Scientist: The target is S-protein homolog 13 (SPH13) from Arabidopsis thaliana: GRLELKNEISGVASVRKAKLAVRCWSNEDDLGWNMLKPKQSRIWKFTTMNMWPFQKTEFRCQFRSGFGTTNEDVVTVFSVKDGFRKQCGVGGDECFWVAKRDGFYLRRIVKDGGGDSRKKYVDVLKSKWVWKW

The starting binder is a nanobody, numbered sequentially along its chain: QVQLQESGGGLVQAGGSLRLSCAASGFTFDDYAMGWYRQAPGKEREFVATISWEGSTYYADSVKGRFTISRDNAKNTVYLQMNSLKPEDTAVYYCARYEFDSSGWTYDYWGQGTQVTVSS

Folding the sequences together gives this model.
Amino acid sequence: GRLELKNEISGVASVRKAKLAVRCWSNEDDLGWNMLKPKQSRIWKFTTMNMWPFQKTEFRCQFRSGFGTTNEDVVTVFSVKDGFRKQCGVGGDECFWVAKRDGFYLRRIVKDGGGDSRKKYVDVLKSKWVWKW
Amino acid sequence: QVQLQESGGGLVQAGGSLRLSCAASGFTFDDYAMGWYRQAPGKEREFVATISWEGSTYYADSVKGRFTISRDNAKNTVYLQMNSLKPEDTAVYYCARYEFDSSGWTYDYWGQGTQVTVSS
């Protein structure tokens, strides 16, 4: 599987305002806090296994932007559960998330039925940034 | 050098109003979120209100609906309008600058405070 988080926050007067702090973990790994500059991505590649006890099934993250946090403090960004995988689009083994100025989005791959091999994306809002403490 | 200077405190009767100001200097004010905290005698400093650089606001439950935080970026000033004051609002009020980094939100500079006393 593959998980990508991309910072696309833009339309702000300074780069400082467009930074995104992110902390992600699974049952086996805690990657700590990392700062994503504008246009930077953080990518995880992993094997999805359904065999106990080696199953890695879920990645969770916390987000802090210059505009606040996600509505829920902890967001699931990848899971092997069928309901979650279908949300990521075709195949369900790769999930893309995009931070924008107004909120946090799931980027889903949508194929064009007209024979064009180019991928198209639909960004689905998952949470507006919430200014709270 | 970062400086935060509070003003507007004083003695007021319960039900009254005060407006606090915090004049900021030594940094690019537009780039920072600002907040108000207060400390009553014998208590820990507690959150009152915060305002983002874009003007989004957030309040402690104890003051929501009575206090309004605002900012004037042209004057490098943040305000706290305090209405319907109660004796339990008696405290030293501090202006604070928030920093956002990979370790989390931190309060990196504080003013010296201004006393607000609400008599019954």

All structures and binding outcomes here are computed, not measured.

Does S52N/Y98V leave the nanobody's binding unchanged?

Colleague: Yes, predicted binding is about the same, so the starting design remains our reference. In the binder's CDR2 loop, N52 rests against target W131 as serine does. In CDR3, the much smaller V98 still reaches target W133, which suggests that the tyrosine ring is dispensable.

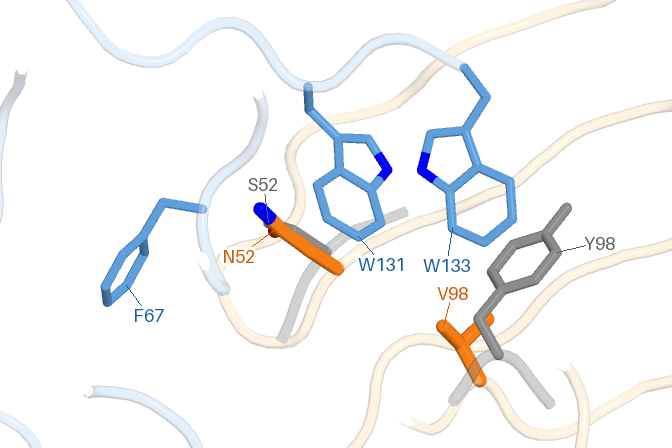
S52N/Y98V near target F67, W131 and W133, with old side chains in gray, new ones in orange and target residues in blue. Throughout, dashed lines are the polar contacts of just the one model drawn; the text follows the consensus of the predictions, so the two can differ.

Scientist: Explain what S52N/Y98L does to binding.

Colleague: It leaves predicted binding essentially unchanged, and the reference stays. N52 again lies against target W131, while L98 gives up target W133 and only grazes W131. Binder T50 gains hydrogen bonds to both tryptophan residues, but binder F100 loses touch with target A21.

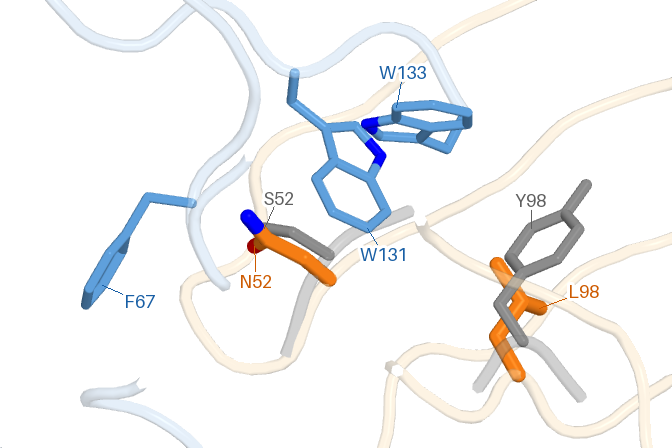
S52N/Y98L beside target F67, W131 and W133.

Scientist: Does Y98I strengthen the binder's hold on the target?

Colleague: Yes, it strengthens predicted binding, and this mutant becomes the reference. Tyrosine leans on target W133, whereas isoleucine has no lasting contact with the target. Meanwhile, binder T50 switches from nonpolar contact with target W131 to a hydrogen bond. The benefit may be indirect, through the fit of neighboring residues, but the contacts do not fully explain it.

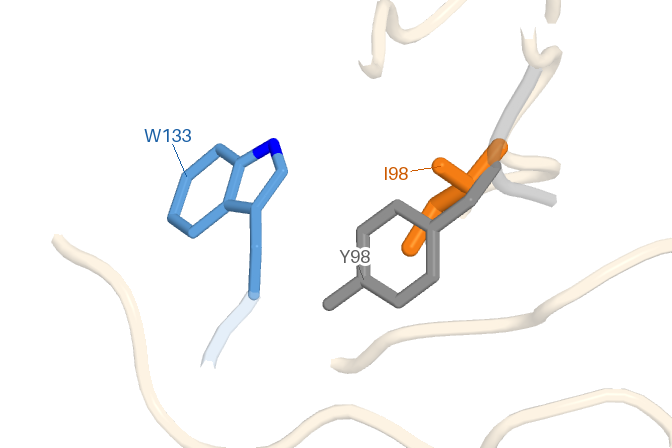
Y98I beside target W133.

Scientist: Would A33S/I98V/S102T be a stronger or a weaker candidate?

Colleague: Weaker, the predictions suggest, so it is set aside. Binder S33 touches target W131 as alanine does, V98 reaches target W133, and T102 extends from target M35 to W33 and N34. However, hydrogen bonds from binder D30 to target K17 and from binder T50 to target W131 disappear. Those losses, or a polar serine against an aromatic ring, could outweigh the added contact.

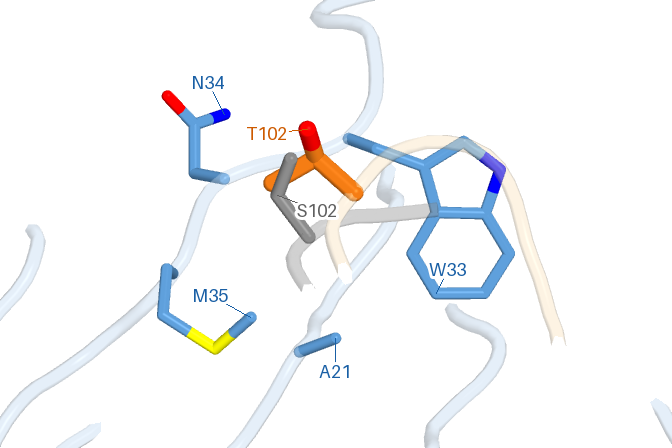
S102T with target A21, W33, N34 and M35.

Scientist: Does I98V/W105Y leave binding as it is?

Colleague: Yes, modelled binding hardly moves, and the reference holds. V98 picks up target W133. Like the tryptophan it replaces, Y105 sits against target W131 and W133, and it also hydrogen-bonds to the target backbone at S65 and G68. Binder T50 loses its hydrogen bond to W131 and binder F47 parts from W133, so gains and losses may cancel.

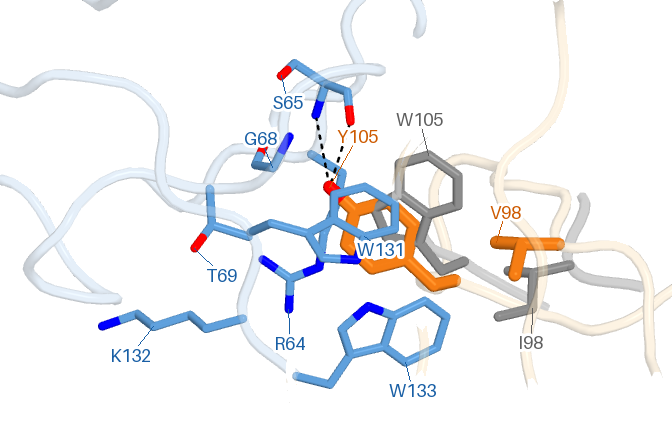
I98V/W105Y among target R64, S65, G68, T69, W131 and W133.

Scientist: What does D31W/W53D/S56I do to binding?

Colleague: It impairs predicted binding and is not kept. In CDR1, W31 retains the backbone hydrogen bond to target R16 but loses aspartate's salt bridge to target K17. D53 forms its own bridge to K17 while surrendering tryptophan's contact with target G66. I56 meets target W131 much as serine does. Exchanging the acidic and aromatic positions may suit this basic patch poorly, though no single mutation can be blamed.

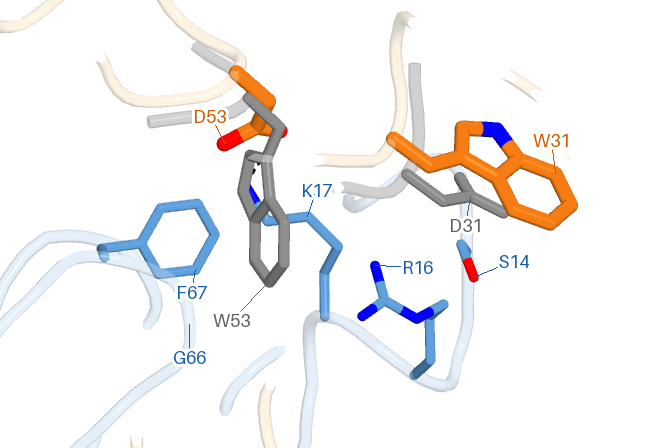
D31W/W53D near target S14, R16, K17, G66 and F67.

Scientist: Does E54W/S102L/Y107W tighten the binder's grip?

Colleague: No, computed binding stays roughly where it is, as does the reference. W54 keeps target F67 and adds G66, but forfeits glutamate's salt bridge to target R101. W107 loses tyrosine's contact with target W133. L102 spreads from target M35 onto W33 and N34, and its backbone hydrogen-bonds to target R64, which may offset those losses.

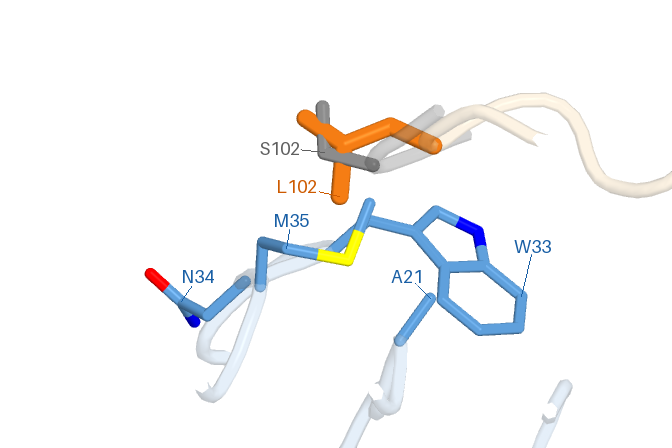
S102L with target A21, W33, N34 and M35.

Scientist: Would I98V/S102T/T106K make a stronger or a weaker binder?

Colleague: Neither; it is predicted to be equivalent, so the reference stands. V98 reaches target W133, and T102 adds target W33, N34 and a backbone hydrogen bond to R64. Binder position 106 has no stable partner before or after. Since I98V/S102T is tolerated here, A33S becomes the likelier cause of the earlier decline, although it is not isolated.

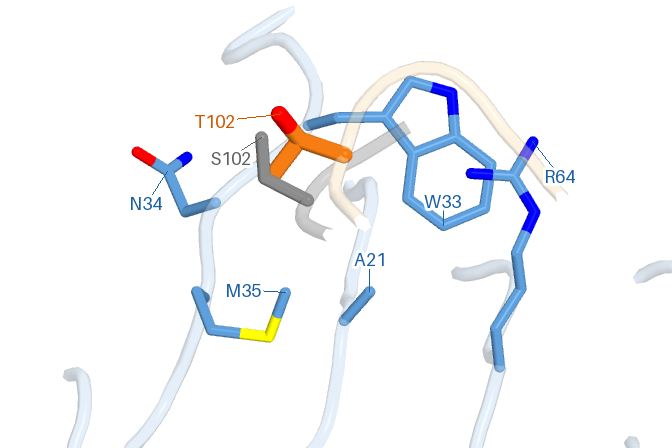
S102T with target A21, W33, N34, M35 and R64.

Scientist: Is binding unchanged by T50S/I98L/G104D?

Colleague: No, predicted binding goes up slightly, making this the reference. Glycine only brushes target R64, whereas D104 forms a salt bridge with it. L98 settles against target W131, a contact isoleucine lacks. S50 keeps threonine's hydrogen bond to W131 but lets go of target W133. Pairing an acid with the arginine plausibly helps, but the small gain belongs to the mutations as a group.

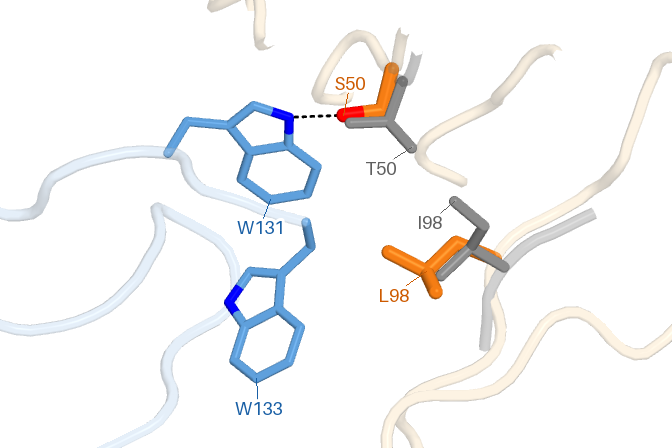
T50S/I98L beside target W131 and W133.

Scientist: Explain how D30E affects binding.

Colleague: It leaves expected binding about the same and is not carried forward. Glutamate offers the same charge on a longer side chain, yet like aspartate it only skims target K17. The extra reach seems to find nothing new.

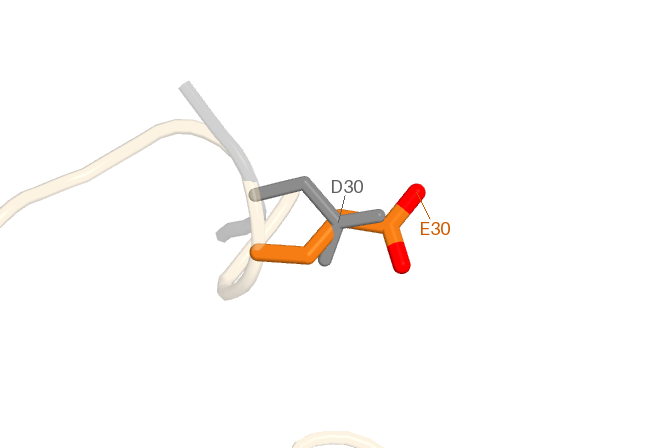
D30E, with no target residue close enough to be drawn.

Scientist: Does T106K alone strengthen the hold?

Colleague: No, predicted binding stays level, and we keep the reference. Neither threonine nor lysine engages the target consistently, so the added positive charge apparently has little to act on.

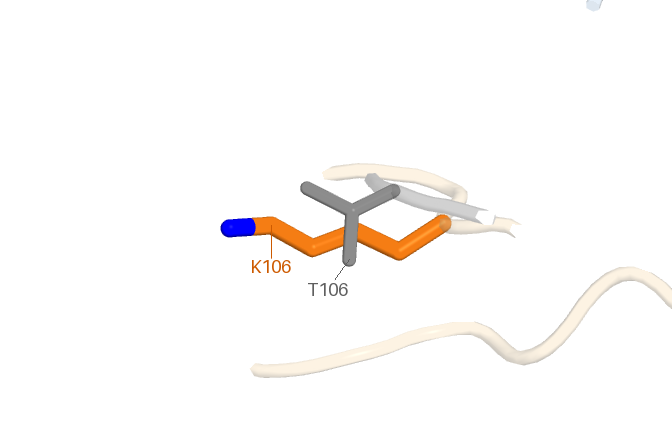
T106K, with no target residue near enough to show.

Scientist: Would W53Y/S102T/T106K be a stronger or a weaker candidate?

Colleague: Weaker, by prediction, so it is dropped. Y53 stays against target K17 but trades target G66 for F67. T102 only brushes target A21 and M35, little more than serine does, and K106 still has no steady partner. T106K is neutral alone and S102T is tolerated in another combination, so suspicion falls on W53Y. Tryptophan's larger ring may fit better between K17 and G66.

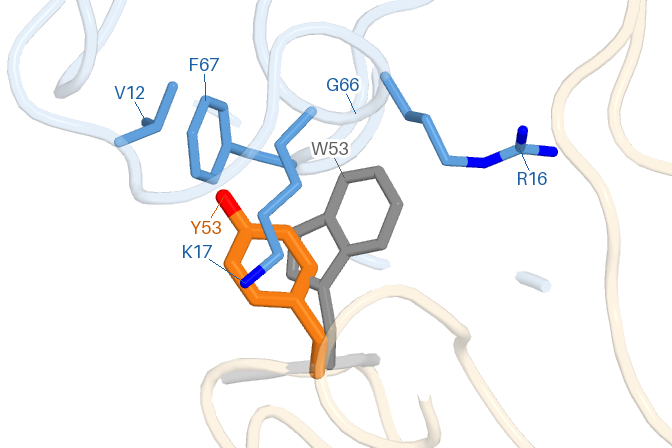
W53Y near target V12, R16, K17, G66 and F67.

Scientist: Does D101P/S102E/S103T leave binding unchanged?

Colleague: Yes, computed binding is much the same, and the reference stays. P101 exchanges a faint contact with target M35 for a backbone hydrogen bond to target K19, while E102 remains as peripheral as serine. T103 keeps serine's contact with target W33 and backbone hydrogen bond to target R64, adding target A21 and N34. The contacts do not explain why these additions bring no gain.

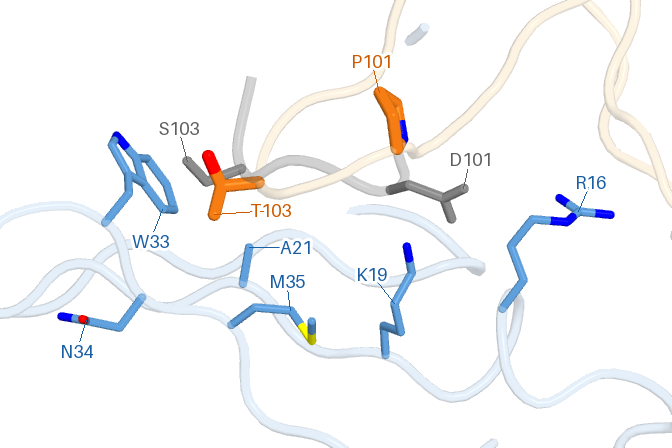
D101P/S103T among target R16, K19, A21, W33, N34 and M35.

Scientist: Explain what S103V does to binding.

Colleague: It enhances predicted binding, and the mutant becomes the reference. Where serine rests on target W33, valine covers target A21, W33, N34 and M35, preserving the backbone hydrogen bond to target R64. Its branched hydrocarbon side chain probably suits this largely nonpolar patch. Threonine has a similar shape but carries a hydroxyl that is costlier to bury, though its accompanying mutations blur that comparison.

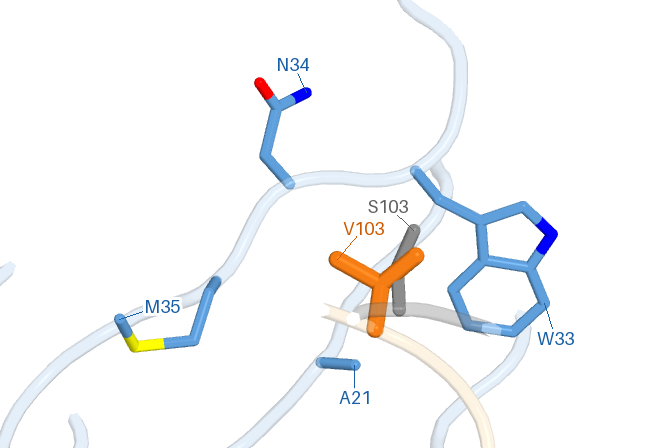
S103V with target A21, W33, N34 and M35.

Scientist: Which design is best overall?

Colleague: This reference, which carries T50S/Y98L/S103V/G104D relative to the start. It is predicted to bind far better than the starting nanobody, with moderate confidence in the modelled interface. Its sequence is: QVQLQESGGGLVQAGGSLRLSCAASGFTFDDYAMGWYRQAPGKEREFVASISWEGSTYYADSVKGRFTISRDNAKNTVYLQMNSLKPEDTAVYYCARLEFDSVDWTYDYWGQGTQVTVSS

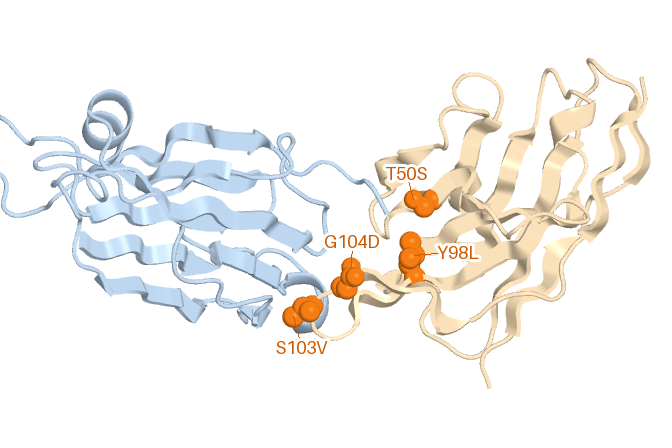
The whole final complex, with the target in pale blue, the binder in pale orange and the side chains of T50S/Y98L/S103V/G104D as orange spheres.

Scientist: What does this target want from a binder?

Colleague: The predictions favor surrounding target W131 and W133 with aromatic side chains at binder F47, Y58 and W105, alongside small ones at A33, S50, S52 and S56. Binder position 98 favors an aliphatic residue: isoleucine helps on its own, and leucine serves in the best design.

They also favor acids facing the target's basic residues: binder D31 with target K17, E54 with target R101, E99 with target R16, and D104 with target R64. Binder W53 and F100 lay large rings around target G66. A compact hydrophobic residue at binder position 103, against target A21, W33, N34 and M35, has the most direct support.

The predictions argue against combinations that replace binder W53, remove the acid at D31 or make A33 polar, although none of those effects is isolated. The changes tried at binder positions 30 and 106 offer little, and extra contacts alone do not guarantee stronger predicted binding.